# Nanobody design against ribonuclease VapC

The target was ribonuclease VapC from Nitrospira sp.: MTCVVDASVAVKWFVEERGSAAARMVLSRGDTLLAPDLILIETSNTAWNKVRRKEMTQEQGEAMVRALPLYFDRLVHSGALVVRAYALANHLNHPVYDCLYLALAELEDVDLITDDERLVKAVSHTDYRQRVHSMGRGRR

The starting nanobody, numbered sequentially rather than by an antibody scheme: QVQLQESGGGLVQAGGSLRLSCAASGNISSLYNVGWYRQAPGKEREFVAGILIIILLYADSVKGRFTISRDNAKNTVYLQMNSLKPEDTAVYYCAARLGKGSPAYWGQGTQVTVSS

Structure prediction before any mutation:
């Protein structure tokens, strides 16, 4: 099975916080994992913030940043997605950054797994509702 | 291309500890995953613990009791098994994959027996 995961899921692979067990289950299933290459920037900024807040050591943050690309079967160039992501952002009234993930899921005809309840809510009354899932919910 | 050799099995009383070792013939830091499986008599082989690149994964039945680690300089993966129970009795196998979706390489297994 193939799916897109976003930064809200991937960051939780590397930490012990609410949702980390569910995030690791997504990883341990052995699915083919896709993301826009934006995920590298988002997770790096999150690691930087967690180190500054003393939620990670500097060594842990560096390891996460270096290892993250290795968990994905494909990192798709965000520039190839941005025109569609912009259209989705206008349609959903939701930030382009999150819509890049949805644009990729649409392009590949696969599900998007997220821990971002704002994104789940943004699609809840659209045709995309069935494509976007919270971790550990209603996926086959 | 990768040869794996387990050691450290044996007989131990319930509540005791063992440390299993898996020595690899190749560079373990380049493996997609490496870890431990176990098979009790009459049961299917089951996942115990693994290292997926740098992320540690554990079966629910062993969380909090078992700890996986590796020493890249010694090309060895360890499974520290604490608070052992009779249901942990099994042949323990080391396994590794070079890449996602690649066939696994398996060790020959080491017997762990936990007496009550």
């Amino acid at each position: 099975m193939t799916c897109v995961v976003d930064a809200s899921v991937a960051v939780k692979w590397f930490v012990e916080e609410r949702g980390s067990a569910a995030a690791r289950m997504v990883l341990s299933r052995g699915d083919t994992l896709l993301a826009p290459d934006l995920i590298l920037i988002e997770t790096s900024n999150t690691a930087w913030n967690k180190v500054r807040r003393k939620e990670m050591t500097q060594e842990q943050g560096e390891a996460m940043v270096r290892a993250l690309p290795l968990y994905f079967d494909r990192l798709v160039h965000s520039g190839a997605l941005v025109v569609r992501a912009y259209a989705l952002a206008n349609h959903l009234n939701h930030p382009v950054y999150d819509c890049l993930y949805l644009a990729l899921a649409e392009l590949e005809d696969v599900d998007l797994i997220t821990d971002d309840e704002r994104l789940v809510k943004a699609v809840s009354h659209t045709d995309y509702r069935q494509r976007v899932h919270s971790m550990g919910r209603g996926r086959r | 291309q990768v040869q794996l050799q387990e050691s450290g099995g044996g007989l131990v009383q319930a509540g005791g500890s063992l440390r299993l070792s898996c020595a690899a013939s190749g560079n373990i830091s380049s493996l997609y995953n490496v870890g431990w499986y176990r098979q009790a008599p009459g049961k299917e082989r089951e996942f115990v613990a693994g290292i997926l690149i740098i992320i540690l994964l554990y079966a629910d039945s062993v969380k909090g009791r078992f700890t996986i680690s590796r020493d890249n300089a010694k090309n060895t993966v360890y499974l520290q098994m604490n608070s052992l129970k009779p249901e942990d009795t099994a042949v323990y196998y080391c396994a590794a994959r070079l890449g996602k979706g690649s066939p696994a390489y398996w060790g020959q297994g080491t017997q762990v027996t936990v007496s009550s």

All structures and outcomes here were predicted by computer, and none was checked by experiment.

## CDR2 and the target's helices

The first candidate, with Leu52Ala and Ile54Lys in CDR2, had far lower predicted affinity than the starting design. Leu52 had rested against the target's Leu27 and Tyr71, and Ile54 against its Phe14, Ala63 and Ala67. The new complex could not be modelled reliably. Trimming one side chain and bringing a charge to a nonpolar patch could each have been costly.

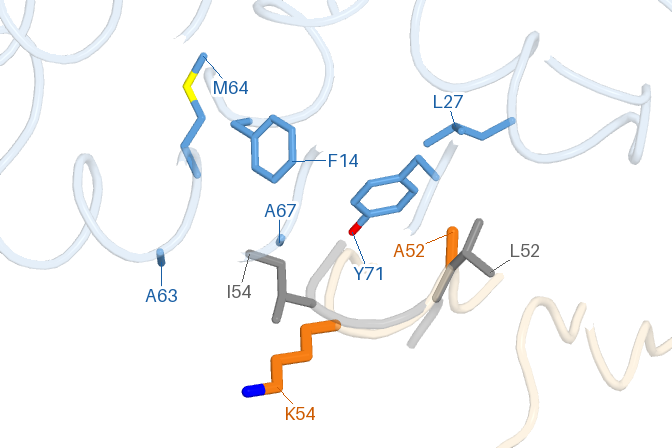
Leu52Ala and Ile54Lys near target Phe14, Leu27, Ala67 and Tyr71, with old side chains gray, new ones orange and target residues blue. These views use one predicted model apiece and draw its polar contacts as dashes; some don't hold up in repeat predictions, and the text doesn't count them.

Leu52Phe with Ile55Phe, also in CDR2, was predicted to impair binding severely. Ile55 had sat among the target's aromatic Trp13, Phe14 and Tyr71. No dependable binding mode emerged, perhaps because rigid rings needed more room than this surface offered.

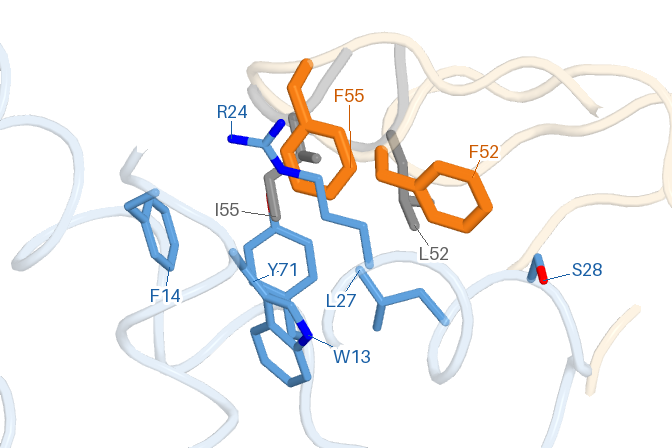
Leu52Phe and Ile55Phe near target Trp13, Phe14, Leu27 and Tyr71.

Ile55Val alone raised predicted affinity, and this candidate became the incumbent, the best design so far. Valine kept the aromatic contacts and the backbone hydrogen bond to target Tyr71, and also met target Arg24 and Leu27. Being one carbon smaller but still branched next to the backbone, it may have let the loop settle more snugly.

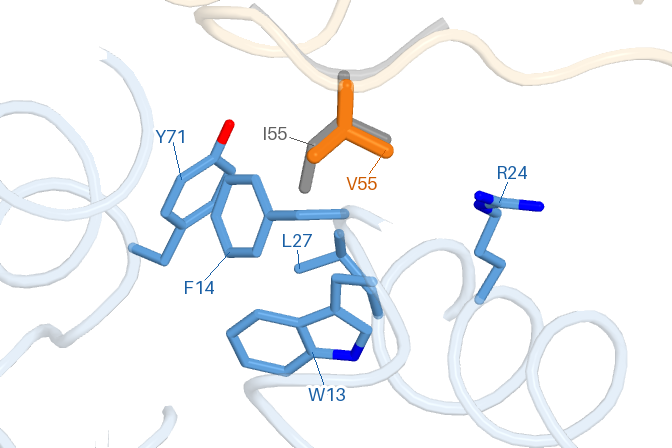
Ile55Val among target Trp13, Phe14, Arg24, Leu27 and Tyr71.

Leu52Ile plus Ile53Glu gave much lower predicted affinity than the incumbent. Ile53, in CDR2, had lain against target Leu70 and Tyr71, and the candidate's position on the target was now uncertain. A carboxylate seemed ill suited to those neighbors, though the altered branching at 52 could also have mattered.

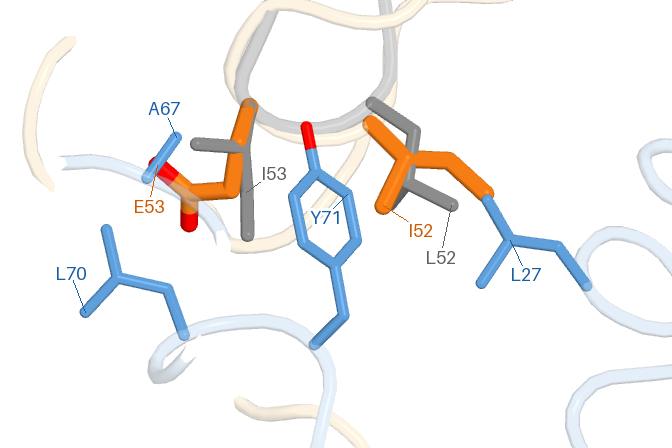
Leu52Ile and Ile53Glu near target Leu27, Leu70 and Tyr71.

## Around the target's Tyr71 and Asp73

Tyr32His in CDR1 and Lys100Arg in CDR3 were together predicted to impair binding. Neither residue at nanobody position 32 made a steady contact. Arginine reproduced lysine's salt bridge to target Asp73 and its hydrogen bond to the backbone of target Asp31, so the contacts did not explain the loss.

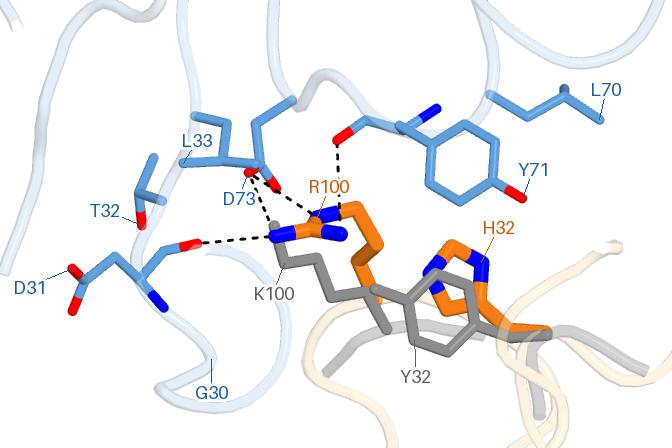
Tyr32His and Lys100Arg near target Asp31, Tyr71 and Asp73.

With Ile53Leu and Val55Thr, predicted affinity fell sharply. The nanobody shifted: residue 53 left target Leu70 and Tyr71 for Phe14, Ala63 and Met64, while residue 55 left its aromatic site for target Glu16. Nanobody Tyr32 and Ile54 found new partners, but Ile54 lost target Phe14 and Ala63, and Leu52 lost its backbone hydrogen bond to target Tyr71. Threonine's polar hydroxyl or leucine's different shape may have dislodged the loop.

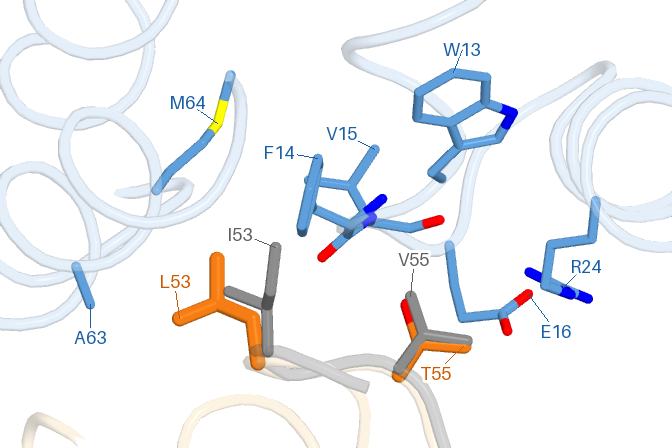
Ile53Leu and Val55Thr near target Phe14, Glu16, Ala63 and Met64, with the old binder laid onto the new pose.

Leu98Ile and Gly101Arg in CDR3 were predicted to improve binding, and both entered the incumbent. Residue 98 had no lasting contact before or after. Gly101 had none either, but arginine formed a hydrogen bond to target Thr32 and joined Lys100 in pairing with target Asp73. That added positive charge was the likelier cause, although it was not tried alone.

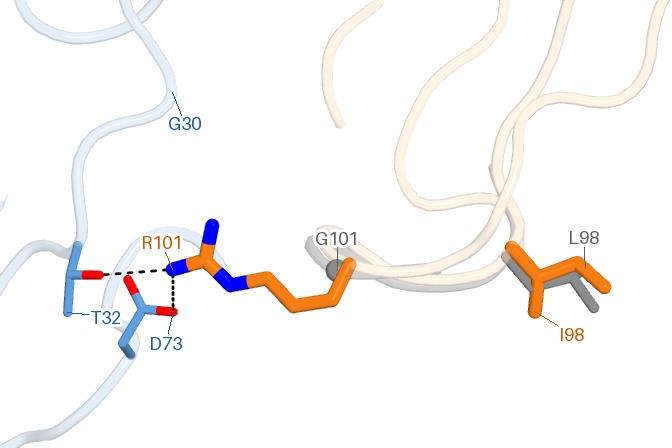
Leu98Ile and Gly101Arg, with target Gly30, Thr32 and Asp73.

## The helical face around Phe14

Ile54Val with Leu56Phe in CDR2 left predicted affinity about the same, and the incumbent stayed. Val54 kept target Phe14 and the backbone bond to Tyr71 but no longer reached Ala63 or Ala67. Residue 56 only grazed target Arg24 in either form. Meanwhile, Lys100 gained a hydrogen bond to the target's Tyr71 backbone, and Arg101 traded target Thr32 for the Asp31 backbone. Small gains and losses may have cancelled.

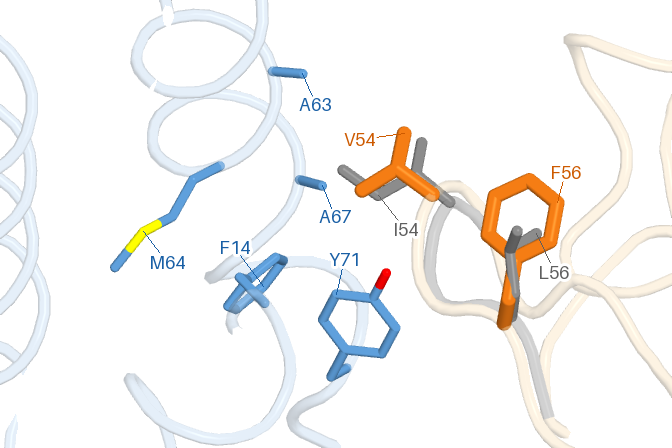
Ile54Val and Leu56Phe, with target Phe14, Ala63, Ala67 and Tyr71.

Val55Phe on its own was predicted to impair binding greatly. Valine's close fit among target Trp13, Phe14, Arg24, Leu27 and Tyr71 gave way to a complex too uncertain to interpret. The site apparently could not accommodate a ring, despite its aromatic lining.

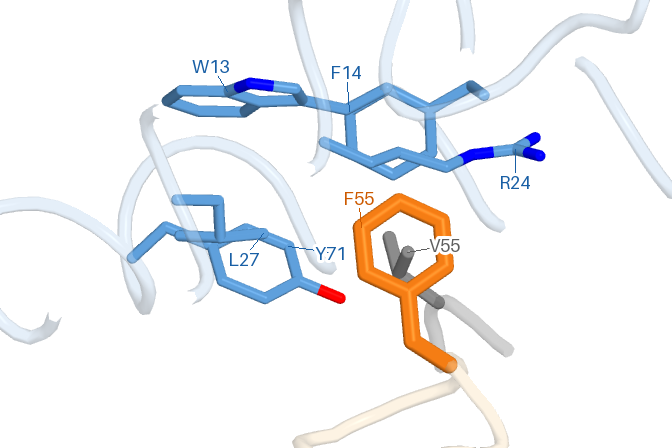
Val55Phe among target Trp13, Phe14, Arg24, Leu27 and Tyr71.

## Where CDR2 and CDR3 meet the target

A candidate combining Leu52Tyr, Lys100Leu and Arg101Tyr had far lower predicted affinity. It removed both positive charges that had paired with target Asp73 and put a bulky, polar ring where leucine had met target Leu27 and Tyr71. No reliable placement was found, and either loop could have been responsible.

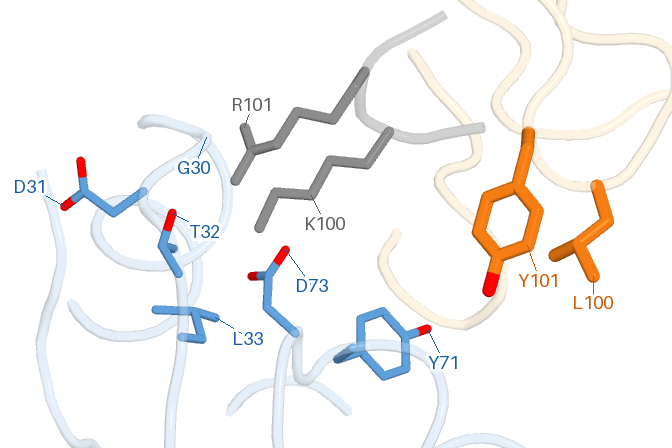
Lys100Leu and Arg101Tyr near target Asp31, Thr32 and Asp73, with the variant laid onto the earlier design's pose.

Ile53Lys, Leu56Asp and Lys100Tyr together lowered predicted affinity drastically. The new contacts could not be established. Placing a charge by target Leu70 and Tyr71 and removing lysine's salt bridge to target Asp73 were both plausible causes. Leu56 had had little contact to lose.

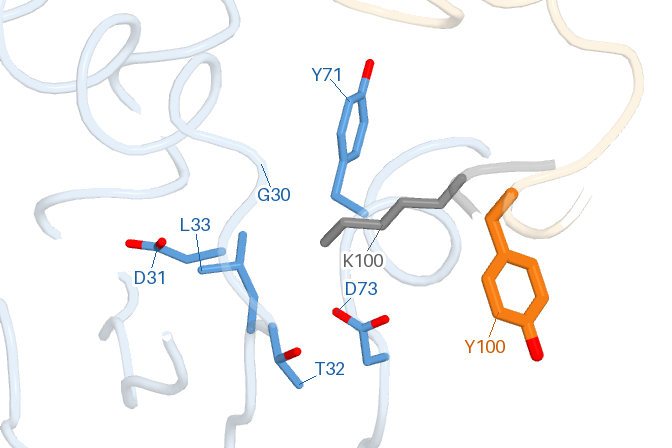
Lys100Tyr near target Asp31, Tyr71 and Asp73, with the variant laid onto the earlier design's pose.

## The interface rim and CDR1

Leu56Pro and Leu57Tyr in CDR2 were predicted to impair binding. Proline brushed target Arg24 as lightly as leucine had, while residue 57 moved from target Arg24 to Ser28. The loss may have come from that exchange or from proline constraining the backbone next to Val55.

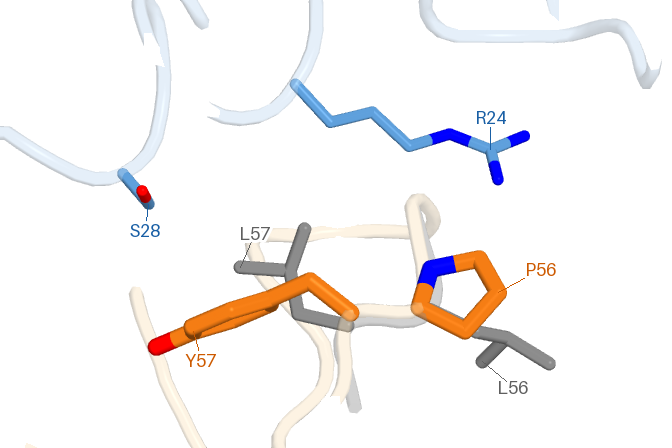
Leu56Pro and Leu57Tyr beside target Arg24 and Ser28.

Val34Ile in CDR1 made essentially no difference to predicted affinity and was not kept. Neither side chain engaged the target steadily, consistent with a conservative change away from the interface.

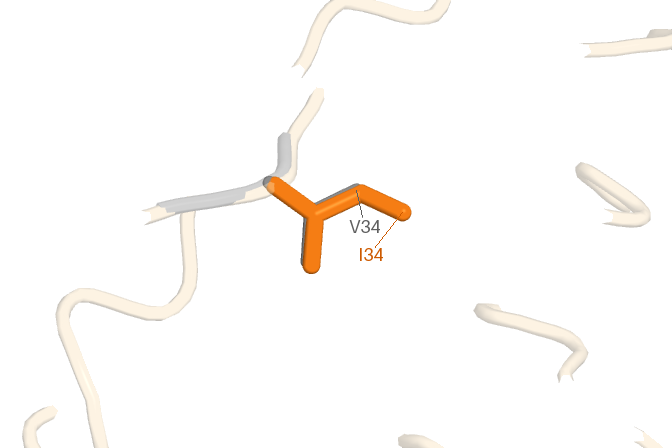
Val34Ile, with no target residue close enough to be drawn.

## Side chains facing Tyr71 and Asp73

Predicted affinity was far lower with Ile53Arg alone. Arginine still touched target Tyr71 but lost Leu70. Together with the glutamate and lysine candidates, this suggested that the nonpolar site disfavored charge of either sign.

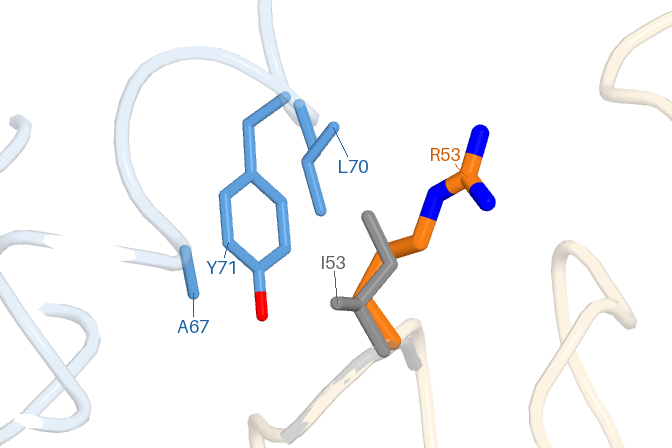
Ile53Arg near target Ala67, Leu70 and Tyr71.

Val55Leu was predicted to impair binding. Leucine retained target Trp13, Phe14 and Tyr71 but lost Arg24, Leu27 and the backbone hydrogen bond to Tyr71. Lys100 and Arg101 gained hydrogen bonds to the target's backbone, evidently without compensating. A longer side chain that branched farther out probably held CDR2 less closely.

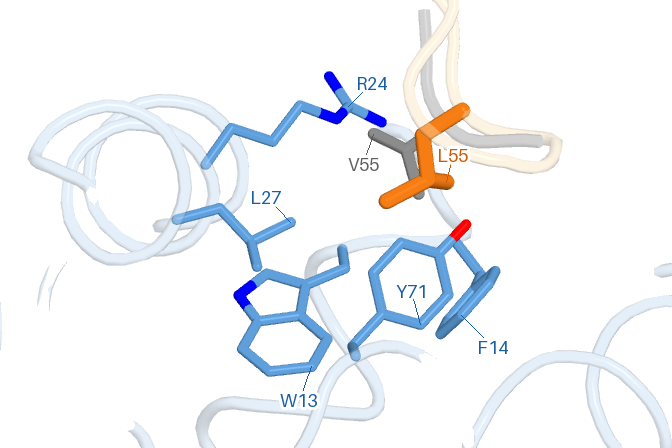
Val55Leu among target Trp13, Phe14, Arg24, Leu27 and Tyr71.

Lys100His caused a large drop in predicted affinity. Histidine touched target Asp73 and hydrogen-bonded to it, but the salt bridge was gone, as were lysine's contacts with target Gly30 and the Asp31 backbone. A shorter, mostly neutral side chain seemed a poor substitute, even with Arg101 next door.

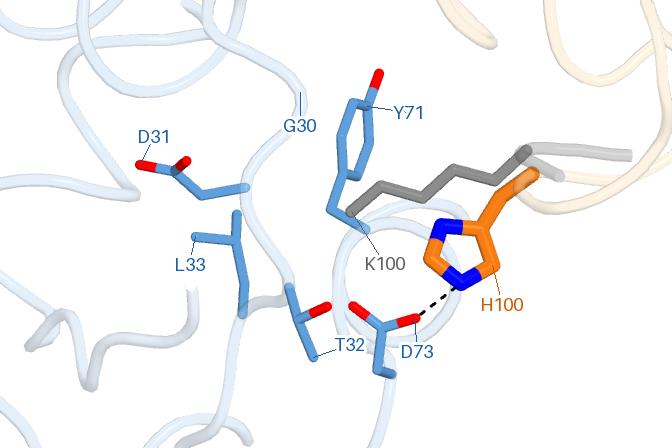
Lys100His near target Gly30, Asp31 and Asp73.

Asn33Ser in CDR1, Ile53Val in CDR2 and Gly99Gln in CDR3 were jointly predicted to improve binding, and all were kept. Val53 held target Leu70 and Tyr71 and added Ala67, whereas residues 33 and 99 made no steady contact in either form. Lys100 gained a hydrogen bond to the target's Tyr71 backbone, and Arg101 exchanged target Thr32 for the Asp31 backbone. Valine may have fitted more closely, but the other mutations could have helped by shaping their loops.

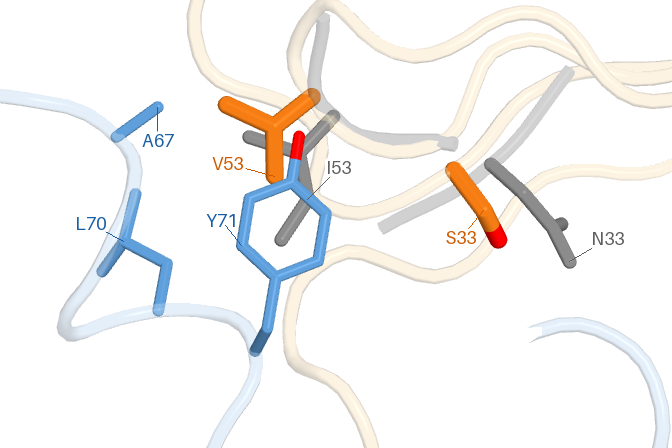
Ile53Val and Asn33Ser, with target Ala67, Leu70 and Tyr71.

## The resulting design

That candidate was the best overall, with a confidently modelled interface and far higher predicted affinity than the start. It carried Asn33Ser, Ile53Val, Ile55Val, Leu98Ile, Gly99Gln and Gly101Arg.

Its sequence was: QVQLQESGGGLVQAGGSLRLSCAASGNISSLYSVGWYRQAPGKEREFVAGILVIVLLYADSVKGRFTISRDNAKNTVYLQMNSLKPEDTAVYYCAARIQKRSPAYWGQGTQVTVSS

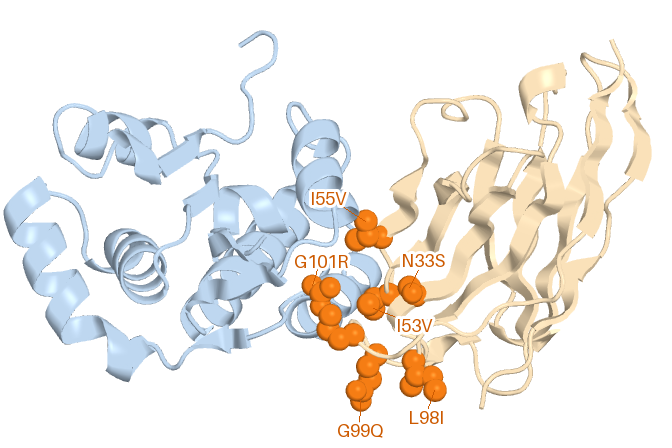
The whole final complex, with the target pale blue, the binder pale orange and side chains that differ from the start as orange spheres.

## What the target wanted from a binder

The predictions favored a compact, aliphatic CDR2 against the target's helices, with the backbone at nanobody positions 52, 54 and 55 hydrogen-bonded to target Tyr71. The clearest preference was at 55, where valine outperformed isoleucine, leucine and phenylalanine in the site around target Trp13 and Phe14. Position 53 suited valine or isoleucine against target Leu70 and Tyr71, and 54 suited isoleucine, or possibly valine, against target Phe14. Leucine remained the choice at 52 and at 57, by target Arg24, although neither was mutated alone.

In CDR3, the predictions favored positive charge facing target Asp73, with lysine at 100 and probably arginine at 101, both also reaching the target's backbone. They argued against a ring at 55, charged residues at 53 and loss of the charge at 100. Rings at 52, lysine at 54, threonine at 55 and proline at 56 also appeared only in candidates with lower predicted affinity, but always alongside other mutations.